Scientist: The target is a C_GCAxxG_C_C family protein from Desulfovibrionaceae: MSCAQALATTYADLVGLREEQAKALASGFGLGMGRKQTCGALTVALMLSGLAGKGDACASLMDAFEKEMGSTQCAFFVDQFGYSRCRDLLRFVSRQLNERAFG

The starting binder is this nanobody: DVQLVESGGGLVQAGGSLRLSCAASGFSFRPFAMYWGRQAPGKGREWVSGIRWSNDDTAYASSVKGRFTISRDNAKNTLYLQMNNLKPEDTALYYCVKPRRIVIFIEDVDLDDAYWGQGTQVTVSS

Here is the predicted structure of the unmutated complex.
Amino acid sequence: MSCAQALATTYADLVGLREEQAKALASGFGLGMGRKQTCGALTVALMLSGLAGKGDACASLMDAFEKEMGSTQCAFFVDQFGYSRCRDLLRFVSRQLNERAFG
Amino acid sequence: DVQLVESGGGLVQAGGSLRLSCAASGFSFRPFAMYWGRQAPGKGREWVSGIRWSNDDTAYASSVKGRFTISRDNAKNTLYLQMNNLKPEDTALYYCVKPRRIVIFIEDVDLDDAYWGQGTQVTVSS
Repeated sequence: MSCAQALATTYADLVGLREEQAKALASGFGLGMGRKQTCGALTVALMLSGLAGKGDACASLMDAFEKEMGSTQCAFFVDQFGYSRCRDLLRFVSRQLNERAFG
Repeated sequence: DVQLVESGGGLVQAGGSLRLSCAASGFSFRPFAMYWGRQAPGKGREWVSGIRWSNDDTAYASSVKGRFTISRDNAKNTLYLQMNNLKPEDTALYYCVKPRRIVIFIEDVDLDDAYWGQGTQVTVSS
């Protein structure tokens, strides 16, 4: 299960998604949408925020992610570290979601 | 309000078994990792076991691994602890614990910033 899928399934009930729907929606965002672009965990965090009615703060979340993690782009992490940063990325975005949308 | 109601404790002889239950309410149950903690007489609280949203994602303290099994039924908002081969050192007040916030990894819980139930007493006689 990708980082994007792990994040989506964890929060699925809070945004009215079934586990299978959350996995399916997140499946396209692995490896930065398959092109090492925007990190899938970050993209899914933005989608979850939108479903929670907090989508208008997306620039702030993007800025916070870049400041703390160093880049929003999957290539930055994967090309330097492989998947070793995945847990740190998930921890950060989950903390941001908890603070910004889920309480 | 968050409510956590433990049950199933009692007096049991060493080698025996008990099954604890925790009825949870006042929050969306499935997204939260849930935990069992315990407090033995004269000692501090310690974590015993944790579980994420599925029964496939569990962790145990070394002292109970292989003897205790945590599980959950998300449809019933209920957390369980099956305790087998009980020992006198398992004697404690057992608590159902809900972290304040969702955690992605079981080990990331802050037990000092969590909701604890009133507990159910387990007493293991030698």

With residues numbered sequentially along each chain, how does it sit?

Colleague: The structures and binding effects here, however plausible, are computed rather than measured. All three binding loops meet a mostly helical surface. In the binder's CDR1, Arg30 forms a salt bridge with target Asp13, and Pro31 rests against target Asp13 and Leu14. In CDR2, Arg52 hydrogen-bonds to target Thr10, and Trp53 touches target Glu19. CDR3 lays Ile102, Ile104 and Phe105 across a patch including target Tyr11 and Leu90, while its Glu107 and Asp108 offer negative charge to the target's Arg87 and Arg91.

Scientist: The first trial combines S28I in CDR1 with I102V and I104M in CDR3. Does that help or hurt?

Colleague: It helps, by prediction, and this becomes the working design. Met104 keeps isoleucine's contacts with target Thr10 and Leu90 and trades Ser94 for Ala6 and Leu7, plausibly because it is longer and more flexible. Val102 retains the old contacts, and Ile28, like serine, only grazes the target. Since the changes arrive together, none can take the credit alone.

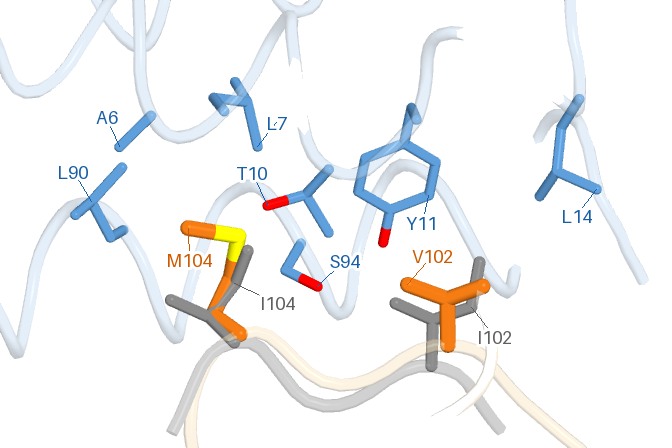
I104M and I102V among target Ala6, Leu7, Thr10, Tyr11 and Leu90, with old side chains gray, new ones orange and target residues blue. These views use one predicted model apiece and draw its polar contacts as dashes; a bond that most other predictions lack is treated as absent in the text.

Scientist: Is V102T likely to make the binder stickier?

Colleague: No, it is predicted to be less sticky, so valine stays. Both residues lie against target Tyr11 and hydrogen-bond through their backbone to target Asn98. Threonine has nearly valine's shape but replaces a methyl with a hydroxyl, which probably suits this greasy spot less well.

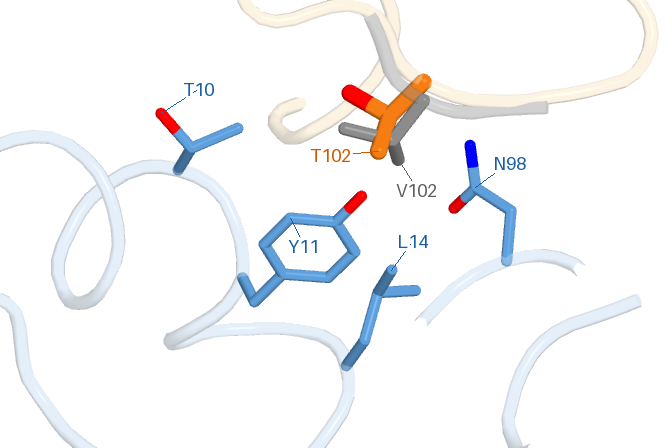
V102T beside target Thr10, Tyr11, Leu14 and Asn98.

Scientist: What does W53L, in CDR2, do to binding?

Colleague: It strengthens predicted binding and joins the working design. Tryptophan had settled against target Thr9 and Thr10, whereas leucine finds no stable partner here. Binder Val102 gains target Leu14, but several polar links elsewhere disappear, so the contacts don't readily explain the improvement. Perhaps a smaller side chain lets the loops settle more comfortably.

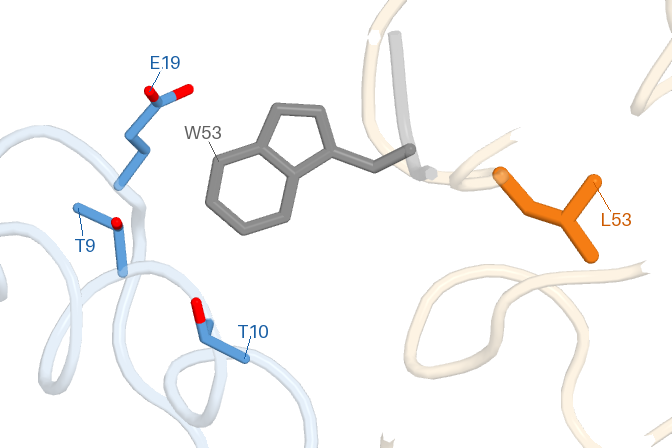
W53L near target Thr9, Thr10 and Glu19.

Scientist: Is it true that R30S, in CDR1, would leave binding unaffected?

Colleague: No, binding is expected to drop, and arginine stays. Arg30 lies against target Asp13 and pairs with its charge. Serine still offers that aspartate a hydrogen bond, but a short, neutral side chain seems a poor substitute for the salt bridge.

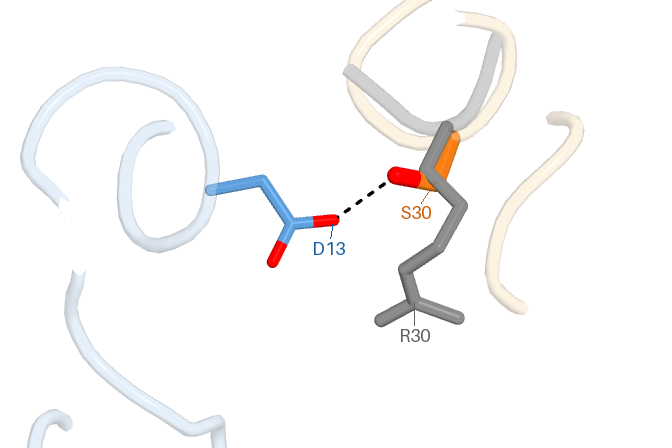
R30S with target Asp13.

Scientist: Take P31N in CDR1 together with V102S and D108Y in CDR3. Do they help or hurt?

Colleague: They hurt badly in the prediction and are all discarded. Before, Pro31 and Val102 cover target Leu14, and Asp108 pairs with target Arg91. Afterward, the binder can't be placed reliably, so its contacts are unknown. Losing nonpolar surface and a charge together may be too much, but the blame can't be divided.

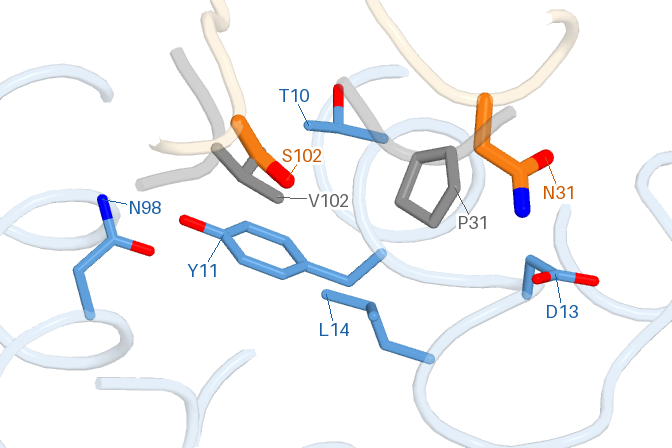
V102S and P31N with target Thr10, Tyr11, Asp13, Leu14 and Asn98.

Scientist: Is D108Q alone likely to make it stickier?

Colleague: No, the computed binding is weaker, so Asp108 remains. Its salt bridge to target Arg91 becomes a hydrogen bond from neutral glutamine. Binder Glu107 picks up a salt bridge to target Arg87, yet the design still falls behind, suggesting that negative charge at position 108 matters.

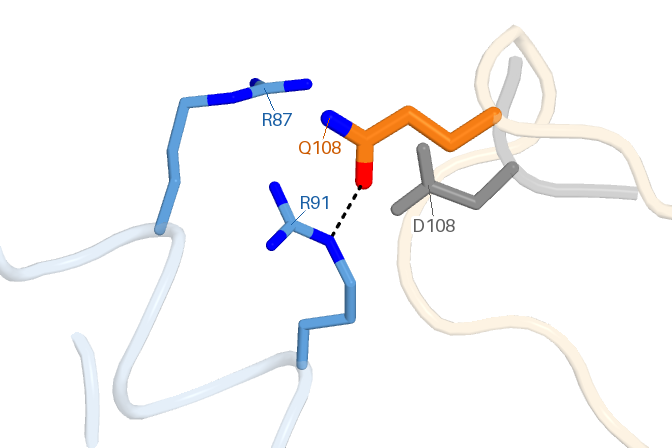
D108Q beside target Arg87 and Arg91.

Scientist: What does F105I, also in CDR3, do?

Colleague: It weakens modelled binding and isn't kept. Phenylalanine spans target Arg87, Leu90 and Arg91, while isoleucine touches the arginines but misses Leu90. Other contacts shift in both directions, but a reasonable reading is that the broad ring covers this stretch of helix better than a short, branched chain.

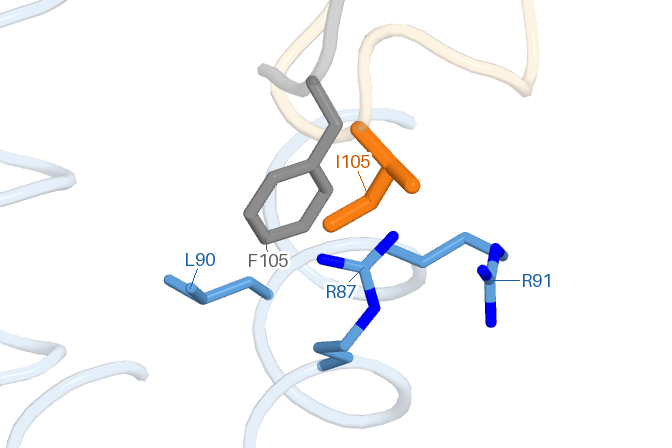
F105I with target Arg87, Leu90 and Arg91.

Scientist: Would S54G, in CDR2, leave binding unaffected?

Colleague: No, binding is predicted to rise, and Gly54 enters the working design. Serine only brushes target Asp13, and glycine has no lasting contact. The gains are in CDR1: Ile28 meets target Leu14, and Arg30 reaches target Glu19 and the backbone of Thr9, although CDR3 gives up some packing. Glycine's backbone freedom may allow the binder to seat itself differently.

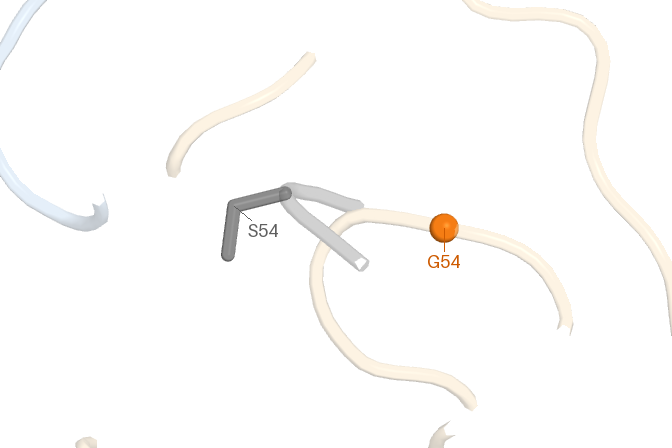
S54G, with the old binder laid onto the new pose and no target residue close enough to draw.

Scientist: Next door, does L53F help or hurt?

Colleague: It hurts predicted binding, so leucine stays. In the current working design, Leu53 rests on target Thr10. Phenylalanine adds target Thr9, but binder Arg30 and Arg52 lose their hydrogen bonds to those threonines. As with tryptophan, an aromatic ring here may gain contact at its neighbours' expense.

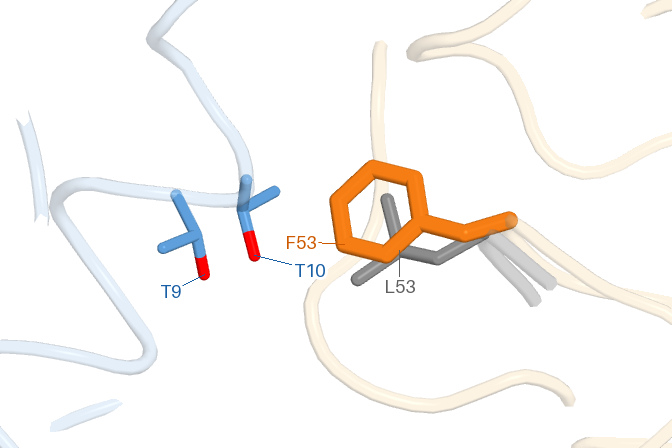
L53F beside target Thr9 and Thr10.

Scientist: Is M104V, in CDR3, likely to make the binder stickier?

Colleague: No, less sticky is the prediction, and methionine is retained. It reaches target Ala6, Leu7, Thr10 and Leu90, bridging two helices. Valine touches only target Leu90 and Ser94. This trial isolates the position and suggests that its side chain needs enough length to reach across.

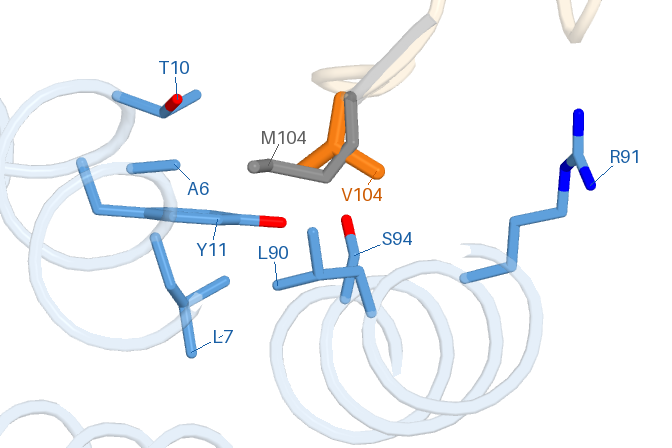
M104V among target Ala6, Leu7, Thr10, Leu90 and Ser94.

Scientist: What does F105N do to binding?

Colleague: It weakens computed binding, so Phe105 stays. Asparagine touches and hydrogen-bonds to target Arg87 but gives up the ring's contacts with Leu90 and Arg91. The new polar bond apparently can't repay that lost coverage. Both replacements for this phenylalanine lose target Leu90.

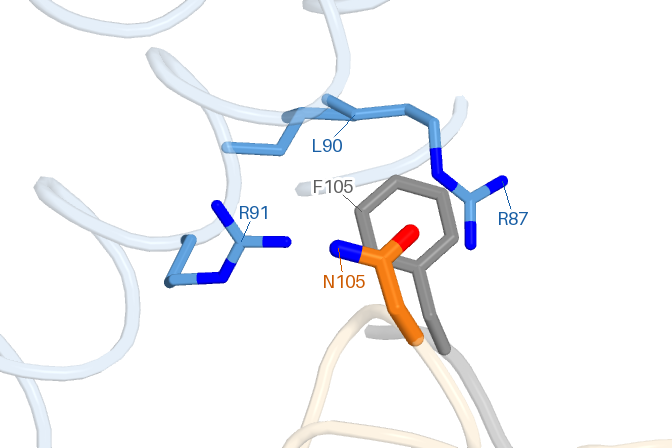
F105N near target Arg87, Leu90 and Arg91.

Scientist: Is it true that R52H, in CDR2, would make no difference?

Colleague: No, predicted binding drops, and the change is set aside. Arginine hydrogen-bonds to target Thr10, which histidine scarcely reaches, probably because it is shorter. Binder Leu53 also leaves that threonine, and Arg30 loses its bond to the target's Thr9 backbone, so Arg52 may help position its neighbours.

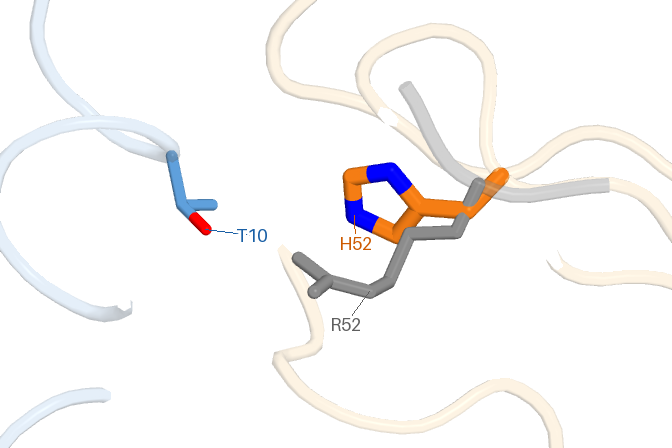
R52H with target Thr10.

Scientist: Does R30S help or hurt now that Gly54 is in place?

Colleague: It is again predicted to hurt, so Arg30 stays. Arginine now forms salt bridges with target Asp13 and Glu19 and a hydrogen bond to the Thr9 backbone. Serine manages only a hydrogen bond to Asp13. In both settings, this acidic patch seems to prefer a long, positive side chain.

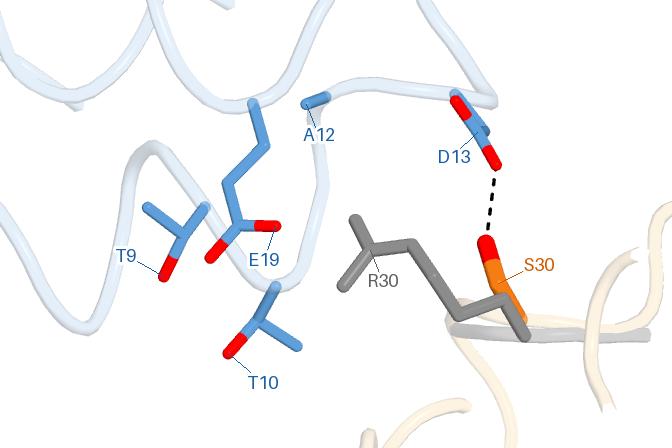
R30S among target Thr9, Thr10, Ala12, Asp13 and Glu19.

Scientist: Are I28V and R30W in CDR1, with E107H in CDR3, likely to make it stickier?

Colleague: No, it is expected to be far less sticky, and none is kept. Val28 loses isoleucine's hold on target Asp13 and Leu14. Trp30 touches Asp13 but can't form arginine's salt bridges, and His107 loses glutamate's pairing with target Arg87 and Arg91. Removing charge pairs on both sides of the interface is a plausible cause, though the individual costs are unknown.

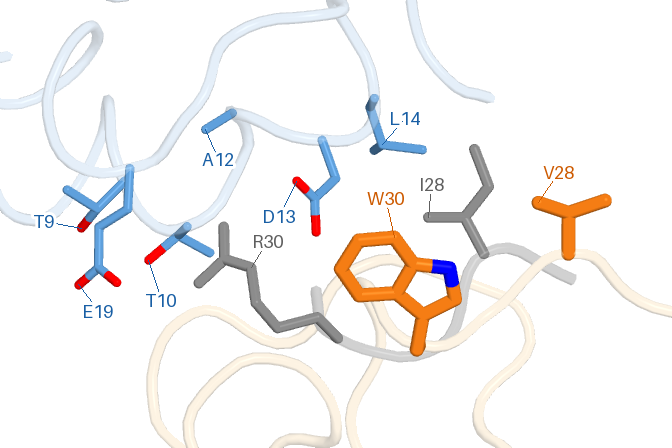
R30W and I28V near target Thr9, Asp13, Leu14 and Glu19.

Scientist: What does R101T, in CDR3, do?

Colleague: Nothing notable; predicted binding holds steady, and the working design keeps arginine. Arg101 lies against target Asn98 and hydrogen-bonds to its backbone. Threonine also touches and hydrogen-bonds to that residue, which may be why the swap is tolerated.

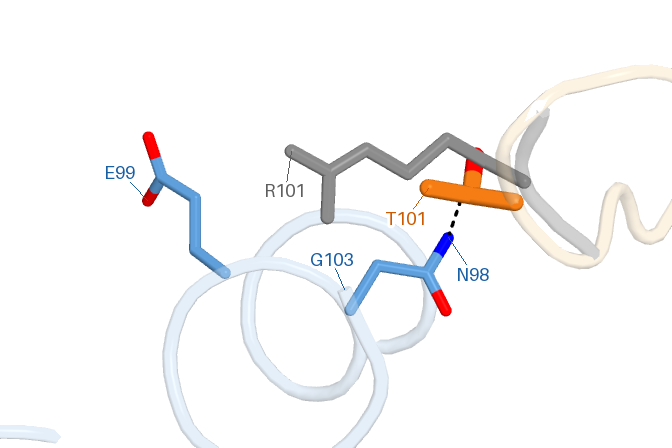
R101T beside target Asn98, Glu99 and Gly103.

Scientist: Would V102L leave binding unaffected?

Colleague: No, modelled binding falls, so valine stays. Leucine preserves the contact with target Tyr11 and the backbone bond to Asn98, and even adds target Thr10 and Leu14. The contacts alone don't explain the loss. The extra bulk may fit awkwardly, which, alongside the threonine result, would point to a compact, nonpolar residue here.

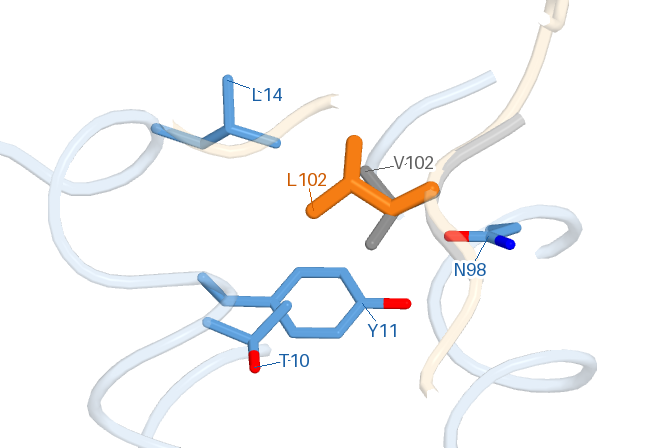
V102L with target Thr10, Tyr11, Leu14 and Asn98.

Scientist: Do I28P and P31I in CDR1, plus V103T in CDR3, help or hurt?

Colleague: They hurt greatly, according to the prediction, and are dropped. Pro28 loses isoleucine's contacts with target Asp13 and Leu14, while Ile31 still touches both. Thr103, like valine, only skims target Thr10. Binder Arg30 and Leu53 also lose some packing. Moving a rigid proline could reshape CDR1, but this trial can't single out a cause.

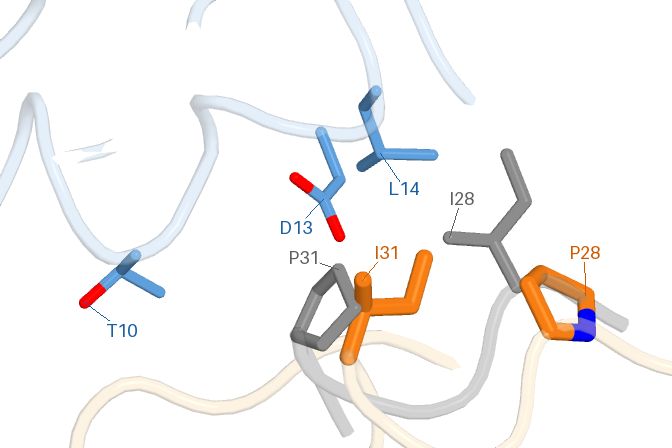
P31I and I28P near target Thr10, Asp13 and Leu14.

Scientist: Is R101S likely to make the binder stickier?

Colleague: No, binding is predicted to stay about the same, and arginine remains. Serine still touches target Asn98, though without arginine's hydrogen bond. Taken with threonine, this suggests that neither that bond nor the positive charge is essential here.

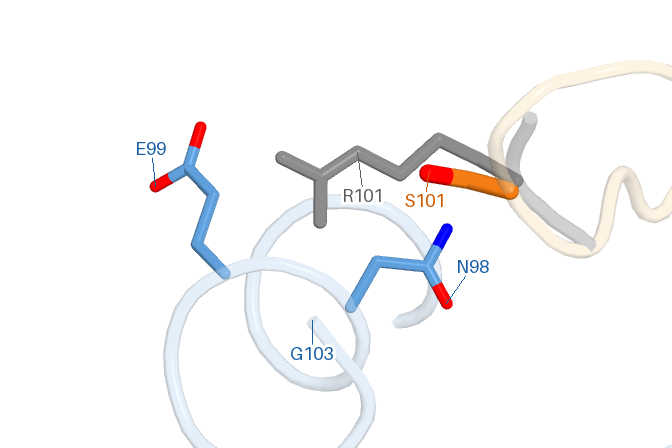
R101S with target Asn98, Glu99 and Gly103.

Scientist: What do R52F and L53F in CDR2, with D108L in CDR3, do to binding?

Colleague: They sharply weaken predicted binding, so the working design stands. The old residues 52 and 53 engage target Thr10, and Asp108 pairs with target Arg91. The variant has no trustworthy placement from which to read contacts. Its nonpolar replacements can supply neither the hydrogen bond nor the salt bridge, which may contribute.

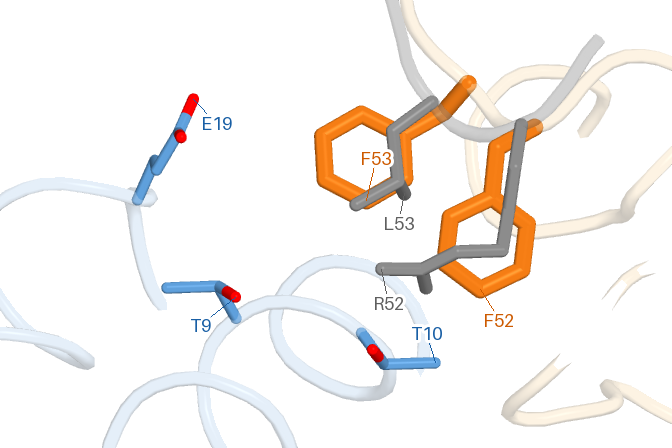
L53F and R52F near target Thr9, Thr10 and Glu19.

Scientist: Which design comes out best overall?

Colleague: The one carrying S28I, W53L, S54G, I102V and I104M. It is predicted to bind far better than the start, with a confidently modelled interface. Its sequence is: DVQLVESGGGLVQAGGSLRLSCAASGFIFRPFAMYWGRQAPGKGREWVSGIRLGNDDTAYASSVKGRFTISRDNAKNTLYLQMNNLKPEDTALYYCVKPRRVVMFIEDVDLDDAYWGQGTQVTVSS

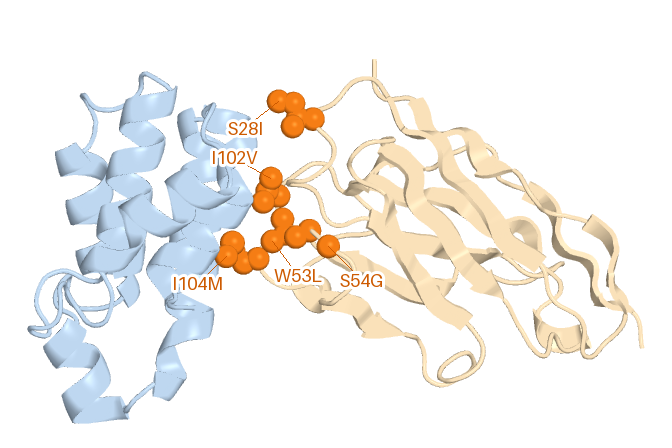
The whole final complex, with the target pale blue, the binder pale orange and side chains that differ from the start as orange spheres.

Scientist: So what does this target want from a binder?

Colleague: The predictions favor a nonpolar centre supplied by CDR3: compact Val102 against target Tyr11, long Met104 reaching from target Ala6 and Leu7 to Leu90, and aromatic Phe105 over target Leu90 and the nearby arginines. Around it they favor matched charges, with binder Arg30 facing target Asp13 and Glu19, and binder Glu107 and Asp108 facing the target's Arg87 and Arg91. Binder Ile28 and Pro31 cover target Asp13 and Leu14, though they, like Glu107, are never changed alone.

In CDR2, they favor Arg52 for its hydrogen bond to target Thr10, a moderately sized leucine at 53 and glycine at 54. Binder position 101 tolerates small polar residues. They argue against neutralizing the charge pairs, shortening 104, removing the ring at 105, putting a polar residue or leucine at 102, or placing an aromatic at 53, even when the larger residue touches more of the target.